Researcher: The target is a cupin from Actinomycetota: MSKTEVEIRAVFKAEGLVPHSWSNGAGVRYGPHEHPYHKVLYCVEGSITFHTDQGDIKLSAGDRLDLAPETRHAATVGPTGVACLEAARPVR

The starting nanobody is: EVQLVESGGGLVQPGGSLRLSCAASGVISNIVAMGWFRQAPGKGREFVATHYTLNGRDRTNYADSVKGRFTISRDNAGNSVYLQMNSLRAEDTAVYYCLFLRRDPRNPFYAYDYWGQGTQVTVSS

A model of the two together, with the target as the first chain:
């Protein structure tokens, strides 16, 4: 586990969240969708670009993305793949 | 052993301000995050604010309900964290807890959490 991943896991813990990990290979695409929850996501390794109605958001290692509930988004994994940590913050 | 002590809570009118402090009783090395949580009666503990280091850069984050009203800060010379609370509202009434996360130098994949005992903030009209 990299120093960056350890630090990112501590951020989730400091916000009271329990993240799950996911990864994928270069150029993989995730189709458009949305969630009823607030998504908190960190890129741990590699890169990924999120495509939203507000434009594209590129994440590299250490970068954070917060998506408000019901934000439509798709994504494209960067040229060296990506690893991410993600949690849902319940809407209150 | 390190103990965290909160102070600065109290009774305040809506629109008022309070400054919470949290001091460690000893020197803590390898602190990766400091923050504040709160718990209202009959509810779960909720995140308020955090100050953390990621890739050598200091960053802060806030719950949406407190953005623009609360400011987290730390004492660079010591092991203290602060929460400046402005424009207080009745819904801010809670016990506020400070949190320090310390990375274990012997097991870098593990972070110990240290919690204070809590300080009561009451916002009453």

Where do they meet?

Modeller: Mainly along the target's helix from Lys3 to Glu15, with nearby strand residues including Tyr42 and Gly62. All structures and outcomes here are predictions, without experimental support. Numbering is sequential along each chain, not an antibody scheme. Mutations are always in the nanobody, and the residues they touch are the target's.

Researcher: Leu54 in CDR2 rests against Glu7, Ile8, Tyr42 and Gly62. How would you describe the impact of p.Leu54Met on binding?

Modeller: Negative, most likely. Methionine loses Tyr42, and the nanobody's Asn55 trades hydrogen bonds to Thr4 and Glu7 for one to the Ala61 backbone. Branched leucine may fit better between helix and strands.

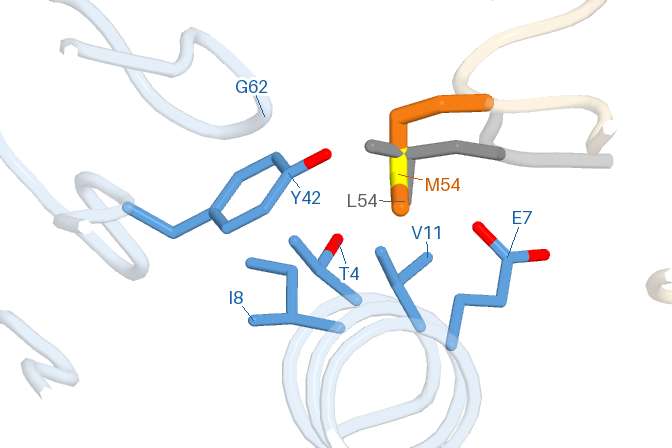
Mutation p.Leu54Met, with the old side chain gray, the new one orange, and target residues including Ile8 and Tyr42 blue. Dashes in these pictures mark polar contacts in a single prediction; the text goes by what most predictions agree on, which may be fewer bonds.

Researcher: In CDR3, Leu101 contacts Ala10, Lys13 and Ala14, and Phe109 contacts Met1 and Val6. Would you expect p.Leu101Phe with p.Phe109Tyr to help engagement?

Modeller: No, they should hinder it greatly. No reliable binding arrangement emerges. A ring at 101 may crowd the helix, though either mutation could be responsible.

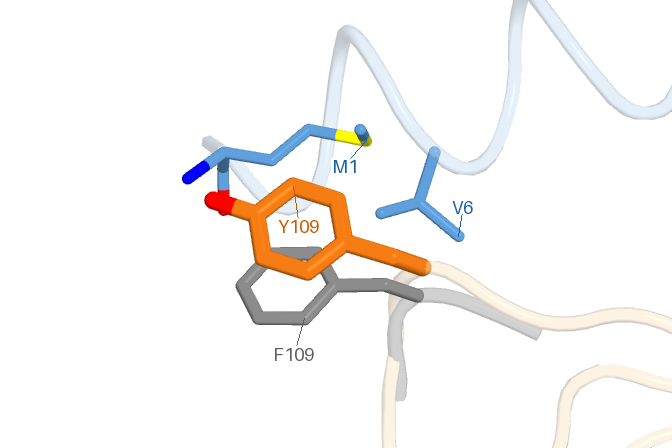
Mutation p.Phe109Tyr overlaid on the earlier pose, beside target Met1 and Val6.

Researcher: Val32 in CDR1 grazes Ala10, while Leu54 sits against Ile8 and Tyr42. Is p.Val32Tyr with p.Leu54His harmful or helpful?

Modeller: Very harmful, the prediction suggests. The nanobody's placement becomes uncertain, perhaps because polar rings replace two aliphatic side chains.

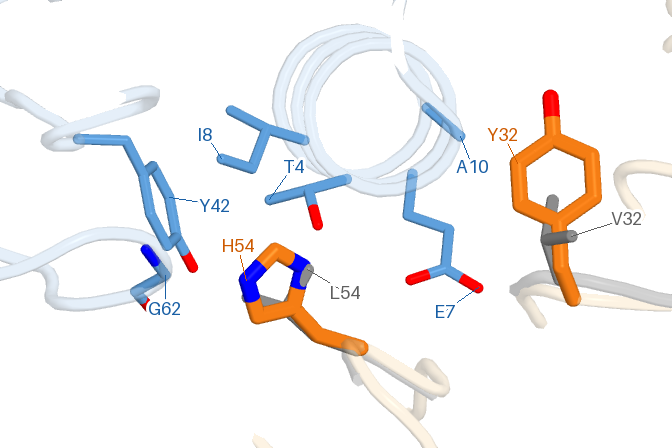
Mutations p.Val32Tyr and p.Leu54His on the earlier pose, with target Ile8, Ala10 and Tyr42.

Researcher: Tyr52 in CDR2 touches Val11 and hydrogen-bonds to Tyr42; Leu101 covers Ala10 and Ala14. Does p.Tyr52Arg with p.Leu101Glu hold the target more firmly than the running best?

Modeller: No, far less firmly as modelled, with no dependable pose. Burying charges against those nonpolar helix residues is probably costly.

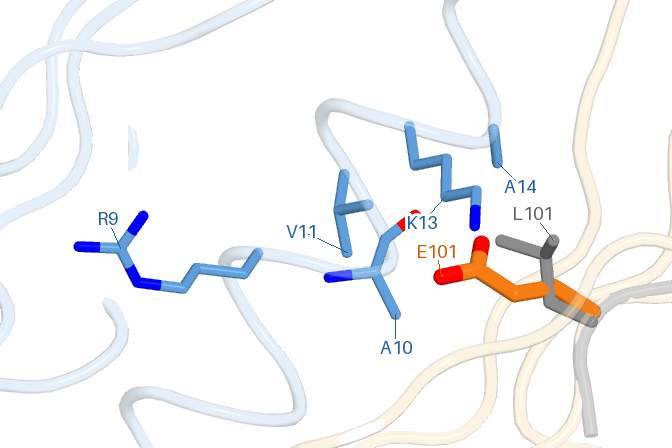
Mutation p.Leu101Glu on the earlier pose, near target Ala10, Lys13 and Ala14.

Researcher: Pro108 in CDR3 brushes Val6, and Leu54 bridges helix and strands. Is complex formation favoured or disfavoured by p.Leu54Phe with p.Pro108Tyr?

Modeller: Strongly disfavoured in the prediction, which settles on no clear complex. Phenylalanine may be too bulky, and losing proline may loosen CDR3.

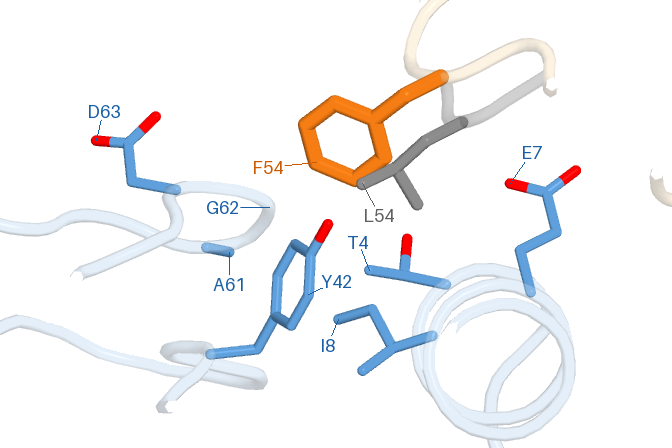
Mutation p.Leu54Phe on the earlier pose, among target Ile8, Tyr42 and Gly62.

Researcher: Asp113 in CDR3 forms a salt bridge with Lys13. Should I expect p.Asp113Gln, with p.Leu54Pro at the Ile8 contact, to leave binding intact or change it?

Modeller: Expect a large change for the worse, with no trustworthy contacts. Glutamine lacks the charge for a salt bridge and proline restricts the backbone; either could matter.

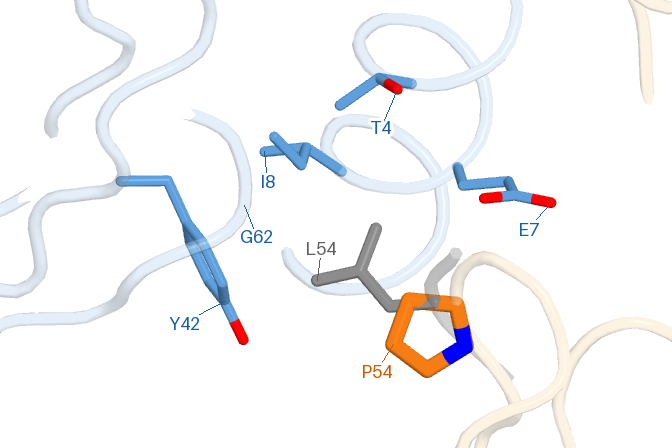
Mutation p.Leu54Pro on the earlier pose, near target Glu7, Ile8 and Tyr42.

Researcher: Thr50 in CDR2 skims Ala14 and Glu15, while Asp113 pairs with Lys13. What is the impact of p.Thr50Tyr with p.Asp113Glu?

Modeller: Strongly negative, most likely, and the predicted pose is unreliable. The charge survives, so extra bulk or reach may be the trouble.

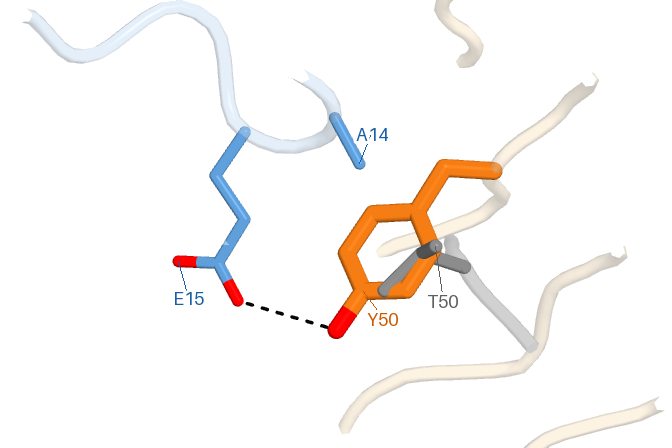
Mutation p.Thr50Tyr beside target Ala14 and Glu15.

Researcher: Arg103 in CDR3 just reaches Lys3, and Leu54 lies against Gly62. Would p.Leu54Tyr with p.Arg103Gln help engagement?

Modeller: No, they should hinder it severely. Without a credible pose, crowding by the tyrosine ring is only a guess.

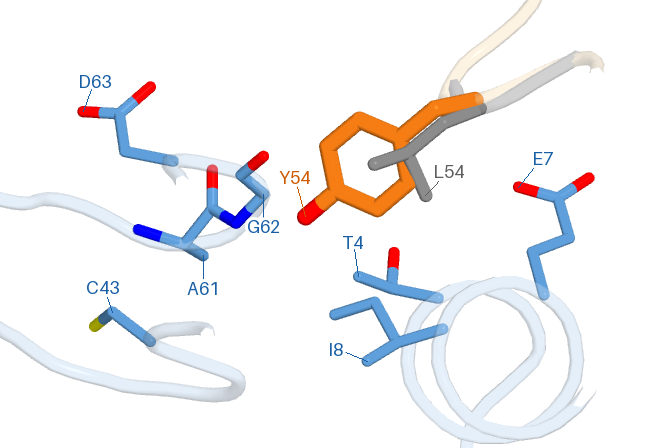
Mutation p.Leu54Tyr on the earlier pose, near target Ile8, Ala61 and Gly62.

Researcher: Tyr52 meets Val11 and Tyr42, and its neighbour Thr53 lightly touches Glu7. Is p.Tyr52Arg with p.Thr53Ser harmful or helpful?

Modeller: Very harmful, apparently, with no convincing complex predicted. Both designs containing Arg52 fare badly, suggesting the tyrosine matters, though neither isolates it.

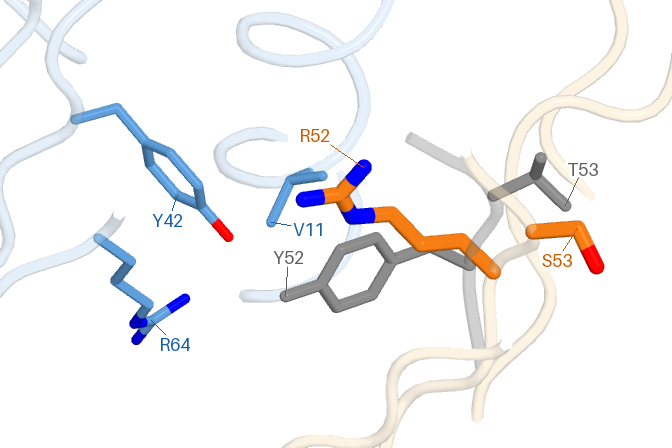
Mutations p.Tyr52Arg and p.Thr53Ser on the earlier pose, with target Val11, Tyr42 and Arg64.

Researcher: Ala33 in CDR1 grazes Ala14, as Pro108 does Val6. Does p.Ala33Trp with p.Pro108Lys bind more firmly than the running best?

Modeller: No, much less firmly by prediction, and the arrangement is unresolved. Tryptophan may not fit alanine's space, or CDR3 may need proline's stiffness.

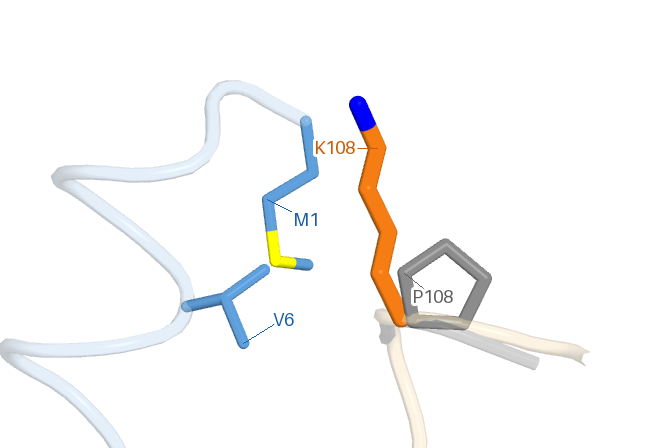
Mutation p.Pro108Lys on the earlier pose, beside target Met1 and Val6.

Researcher: Leu54 contacts Ile8 and Tyr42; Phe109 covers Met1 and Val6. Is complex formation favoured by p.Leu54Lys with p.Phe109Ser?

Modeller: Heavily disfavoured, as computed, with no clear placement. Lysine may bring charge into a largely nonpolar contact, though serine's share is unknown. The starting design remains the running best.

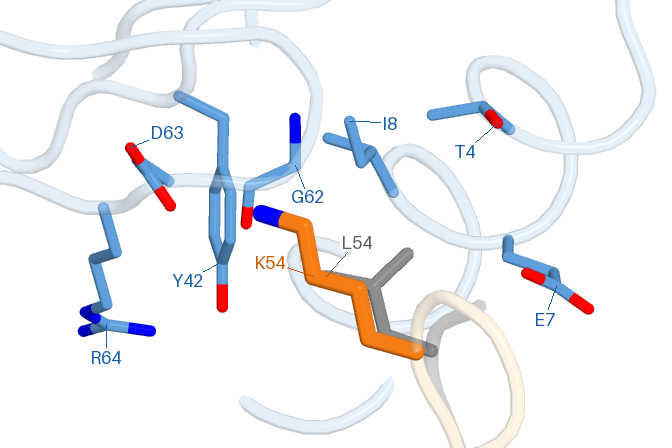
Mutation p.Leu54Lys on the earlier pose, near target Glu7, Ile8 and Tyr42.

Researcher: Ala111 in CDR3 makes a backbone hydrogen bond to Lys13. Should p.Ala111Leu leave binding intact or change it?

Modeller: It should change it for the better, making this the running best. Leu111 rests on Ala10 and the nanobody's Asn61 gains packing against Glu15, while the backbone bond and the nanobody's Leu99 contact with Ala14 disappear. Covering more helix with a nonpolar side chain plausibly outweighs those losses.

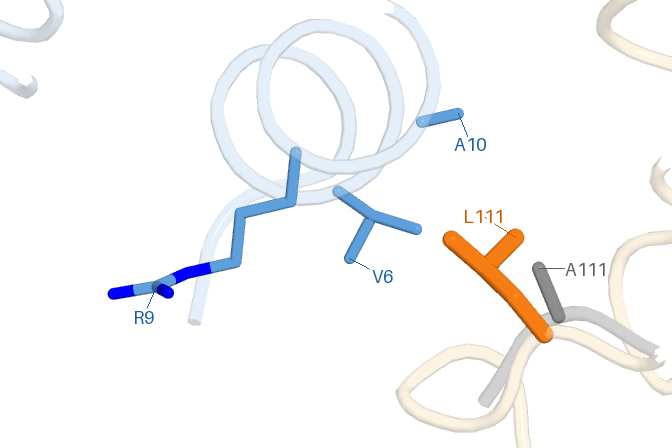
Mutation p.Ala111Leu beside target Val6, Arg9 and Ala10.

Researcher: Ile31 in CDR1 has no lasting contact, and Phe109 lies on Met1 and Val6. How would you describe the impact of adding p.Ile31Val and p.Phe109Asn?

Modeller: Positive, the prediction suggests, and both carry forward. Asn109 only brushes those residues, and the nanobody's Val32 and Asn61 lose packing against Ala10 and Glu15 respectively. The contacts don't explain the gain.

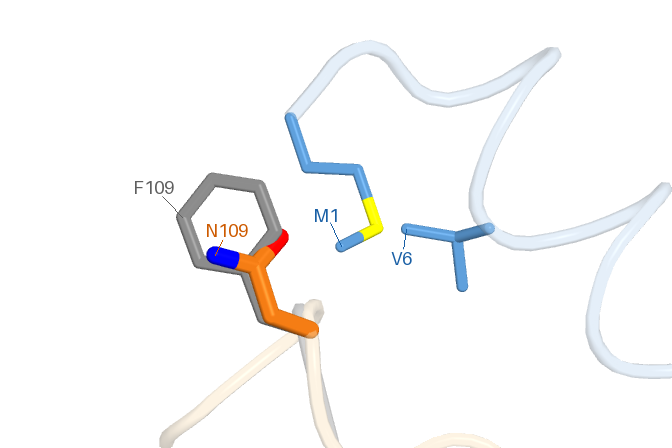
Mutation p.Phe109Asn beside target Met1 and Val6.

Researcher: Thr50 skims Ala14 and Glu15; Tyr52 still meets Val11 and Tyr42. Would you expect p.Thr50Leu with p.Tyr52Trp to help engagement?

Modeller: No, they should hinder it greatly, leaving no reliable pose. Both side chains grow and the tyrosine hydroxyl goes, so crowding or a lost hydrogen bond could be responsible.

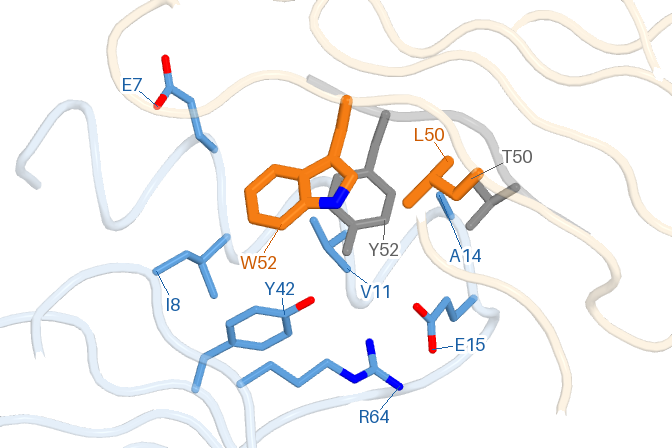
Mutations p.Thr50Leu and p.Tyr52Trp near target Val11, Glu15 and Tyr42.

Researcher: Leu101 and Asp113 both contact Lys13. Is p.Leu101Arg with p.Asp113Asn harmful or helpful?

Modeller: Very harmful, apparently; the modelled complex is uncertain. Adding positive charge near that lysine while removing its acidic partner probably suits it poorly.

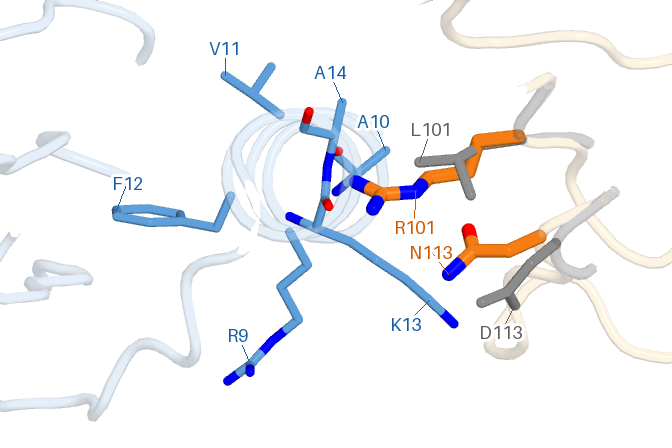
Mutations p.Leu101Arg and p.Asp113Asn on the earlier pose, near target Ala10, Lys13 and Ala14.

Researcher: Thr50 hardly reaches Ala14 and Glu15, and Leu111 covers Ala10. Does p.Thr50Ser with p.Leu111Val hold the target more firmly than the running best?

Modeller: No, far less firmly is the prediction, with no dependable placement. Valine may be too short to cover the helix, but serine could also contribute.

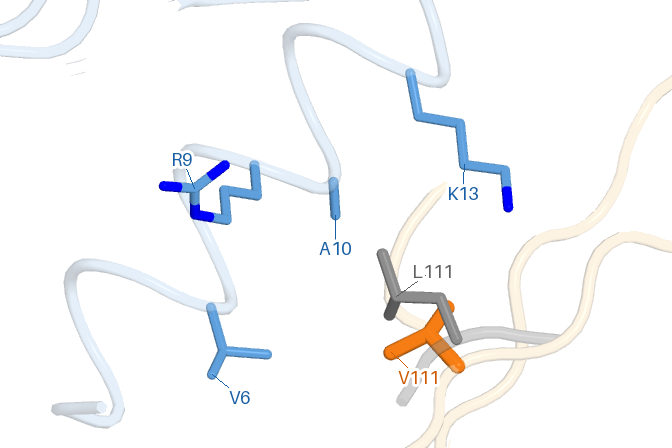
Mutation p.Leu111Val on the earlier pose, near target Val6, Arg9 and Ala10.

Researcher: Val32 grazes Ala10, and Asp104 in CDR3 has no persistent contact. Is complex formation favoured or disfavoured by p.Val32Ile with p.Asp104Ser?

Modeller: Favoured, as modelled, and this becomes the running best. Ile32 packs against Glu7 and Ala10, and the nanobody's Leu111 gains Arg9. Isoleucine's extra carbon may fill a gap, though its effect cannot be separated from serine's.

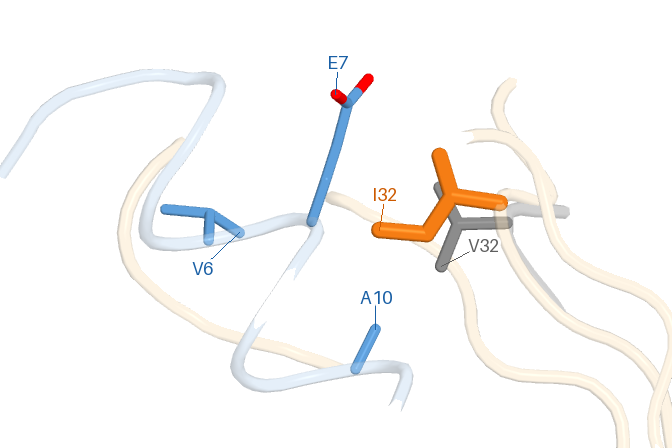
Mutation p.Val32Ile beside target Val6, Glu7 and Ala10.

Researcher: Asn109 now rests against Met1. Should I expect p.Asn109Trp to leave binding intact or change it?

Modeller: Expect a change for the worse, so asparagine stays. Tryptophan still contacts only Met1, suggesting that a large ring gains little here.

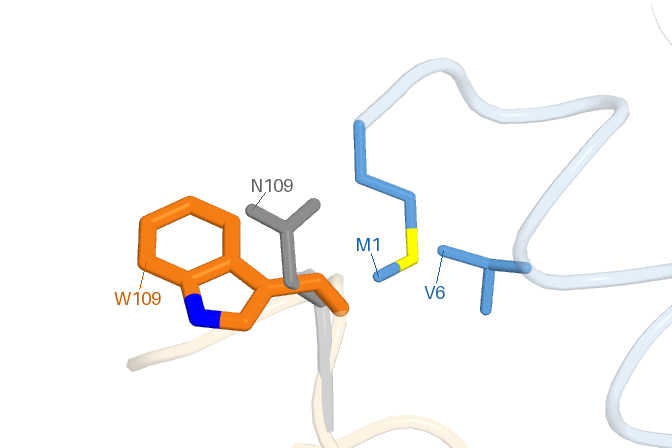
Mutation p.Asn109Trp beside target Met1 and Val6.

Researcher: Which design is best overall?

Modeller: The one carrying p.Ile31Val, p.Val32Ile, p.Asp104Ser, p.Phe109Asn and p.Ala111Leu. It is predicted to be far better than the start, with a confidently modelled interface: EVQLVESGGGLVQPGGSLRLSCAASGVISNVIAMGWFRQAPGKGREFVATHYTLNGRDRTNYADSVKGRFTISRDNAGNSVYLQMNSLRAEDTAVYYCLFLRRSPRNPNYLYDYWGQGTQVTVSS

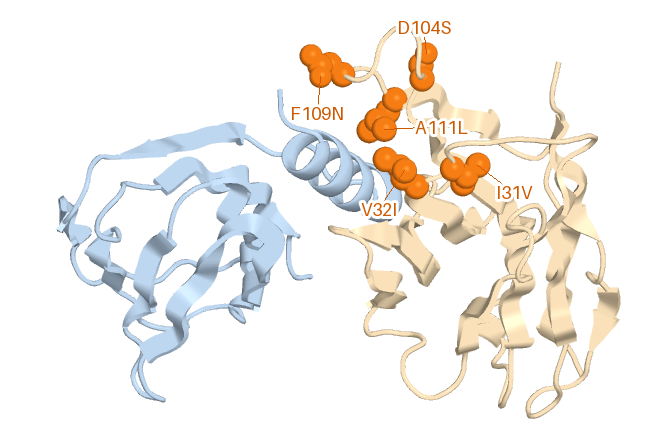
The final complex, with the target pale blue, the nanobody pale orange and the mutated side chains as orange spheres.

Researcher: What does this target want from a binder?

Modeller: The predictions favour medium-sized aliphatic side chains along its helix: the nanobody's Ile32, Leu101 and Leu111 surround target Ala10. Framework Phe37 and Phe47 cover target Ala14 and Glu15, while the nanobody's Leu54 and Tyr52 span helix and strands. The favoured polar links run from nanobody Tyr52 to target Tyr42, and likewise from Asn55 to Thr4 and Glu7, Asn61 to Glu15, and acidic Asp113 to Lys13.

They disfavour even methionine in place of the nanobody's Leu54, and tryptophan at 109. Charges at nanobody positions 52 or 101, bulk at 33 or 50, and replacing Asp113 also look unfavourable, though that evidence comes only from paired mutations.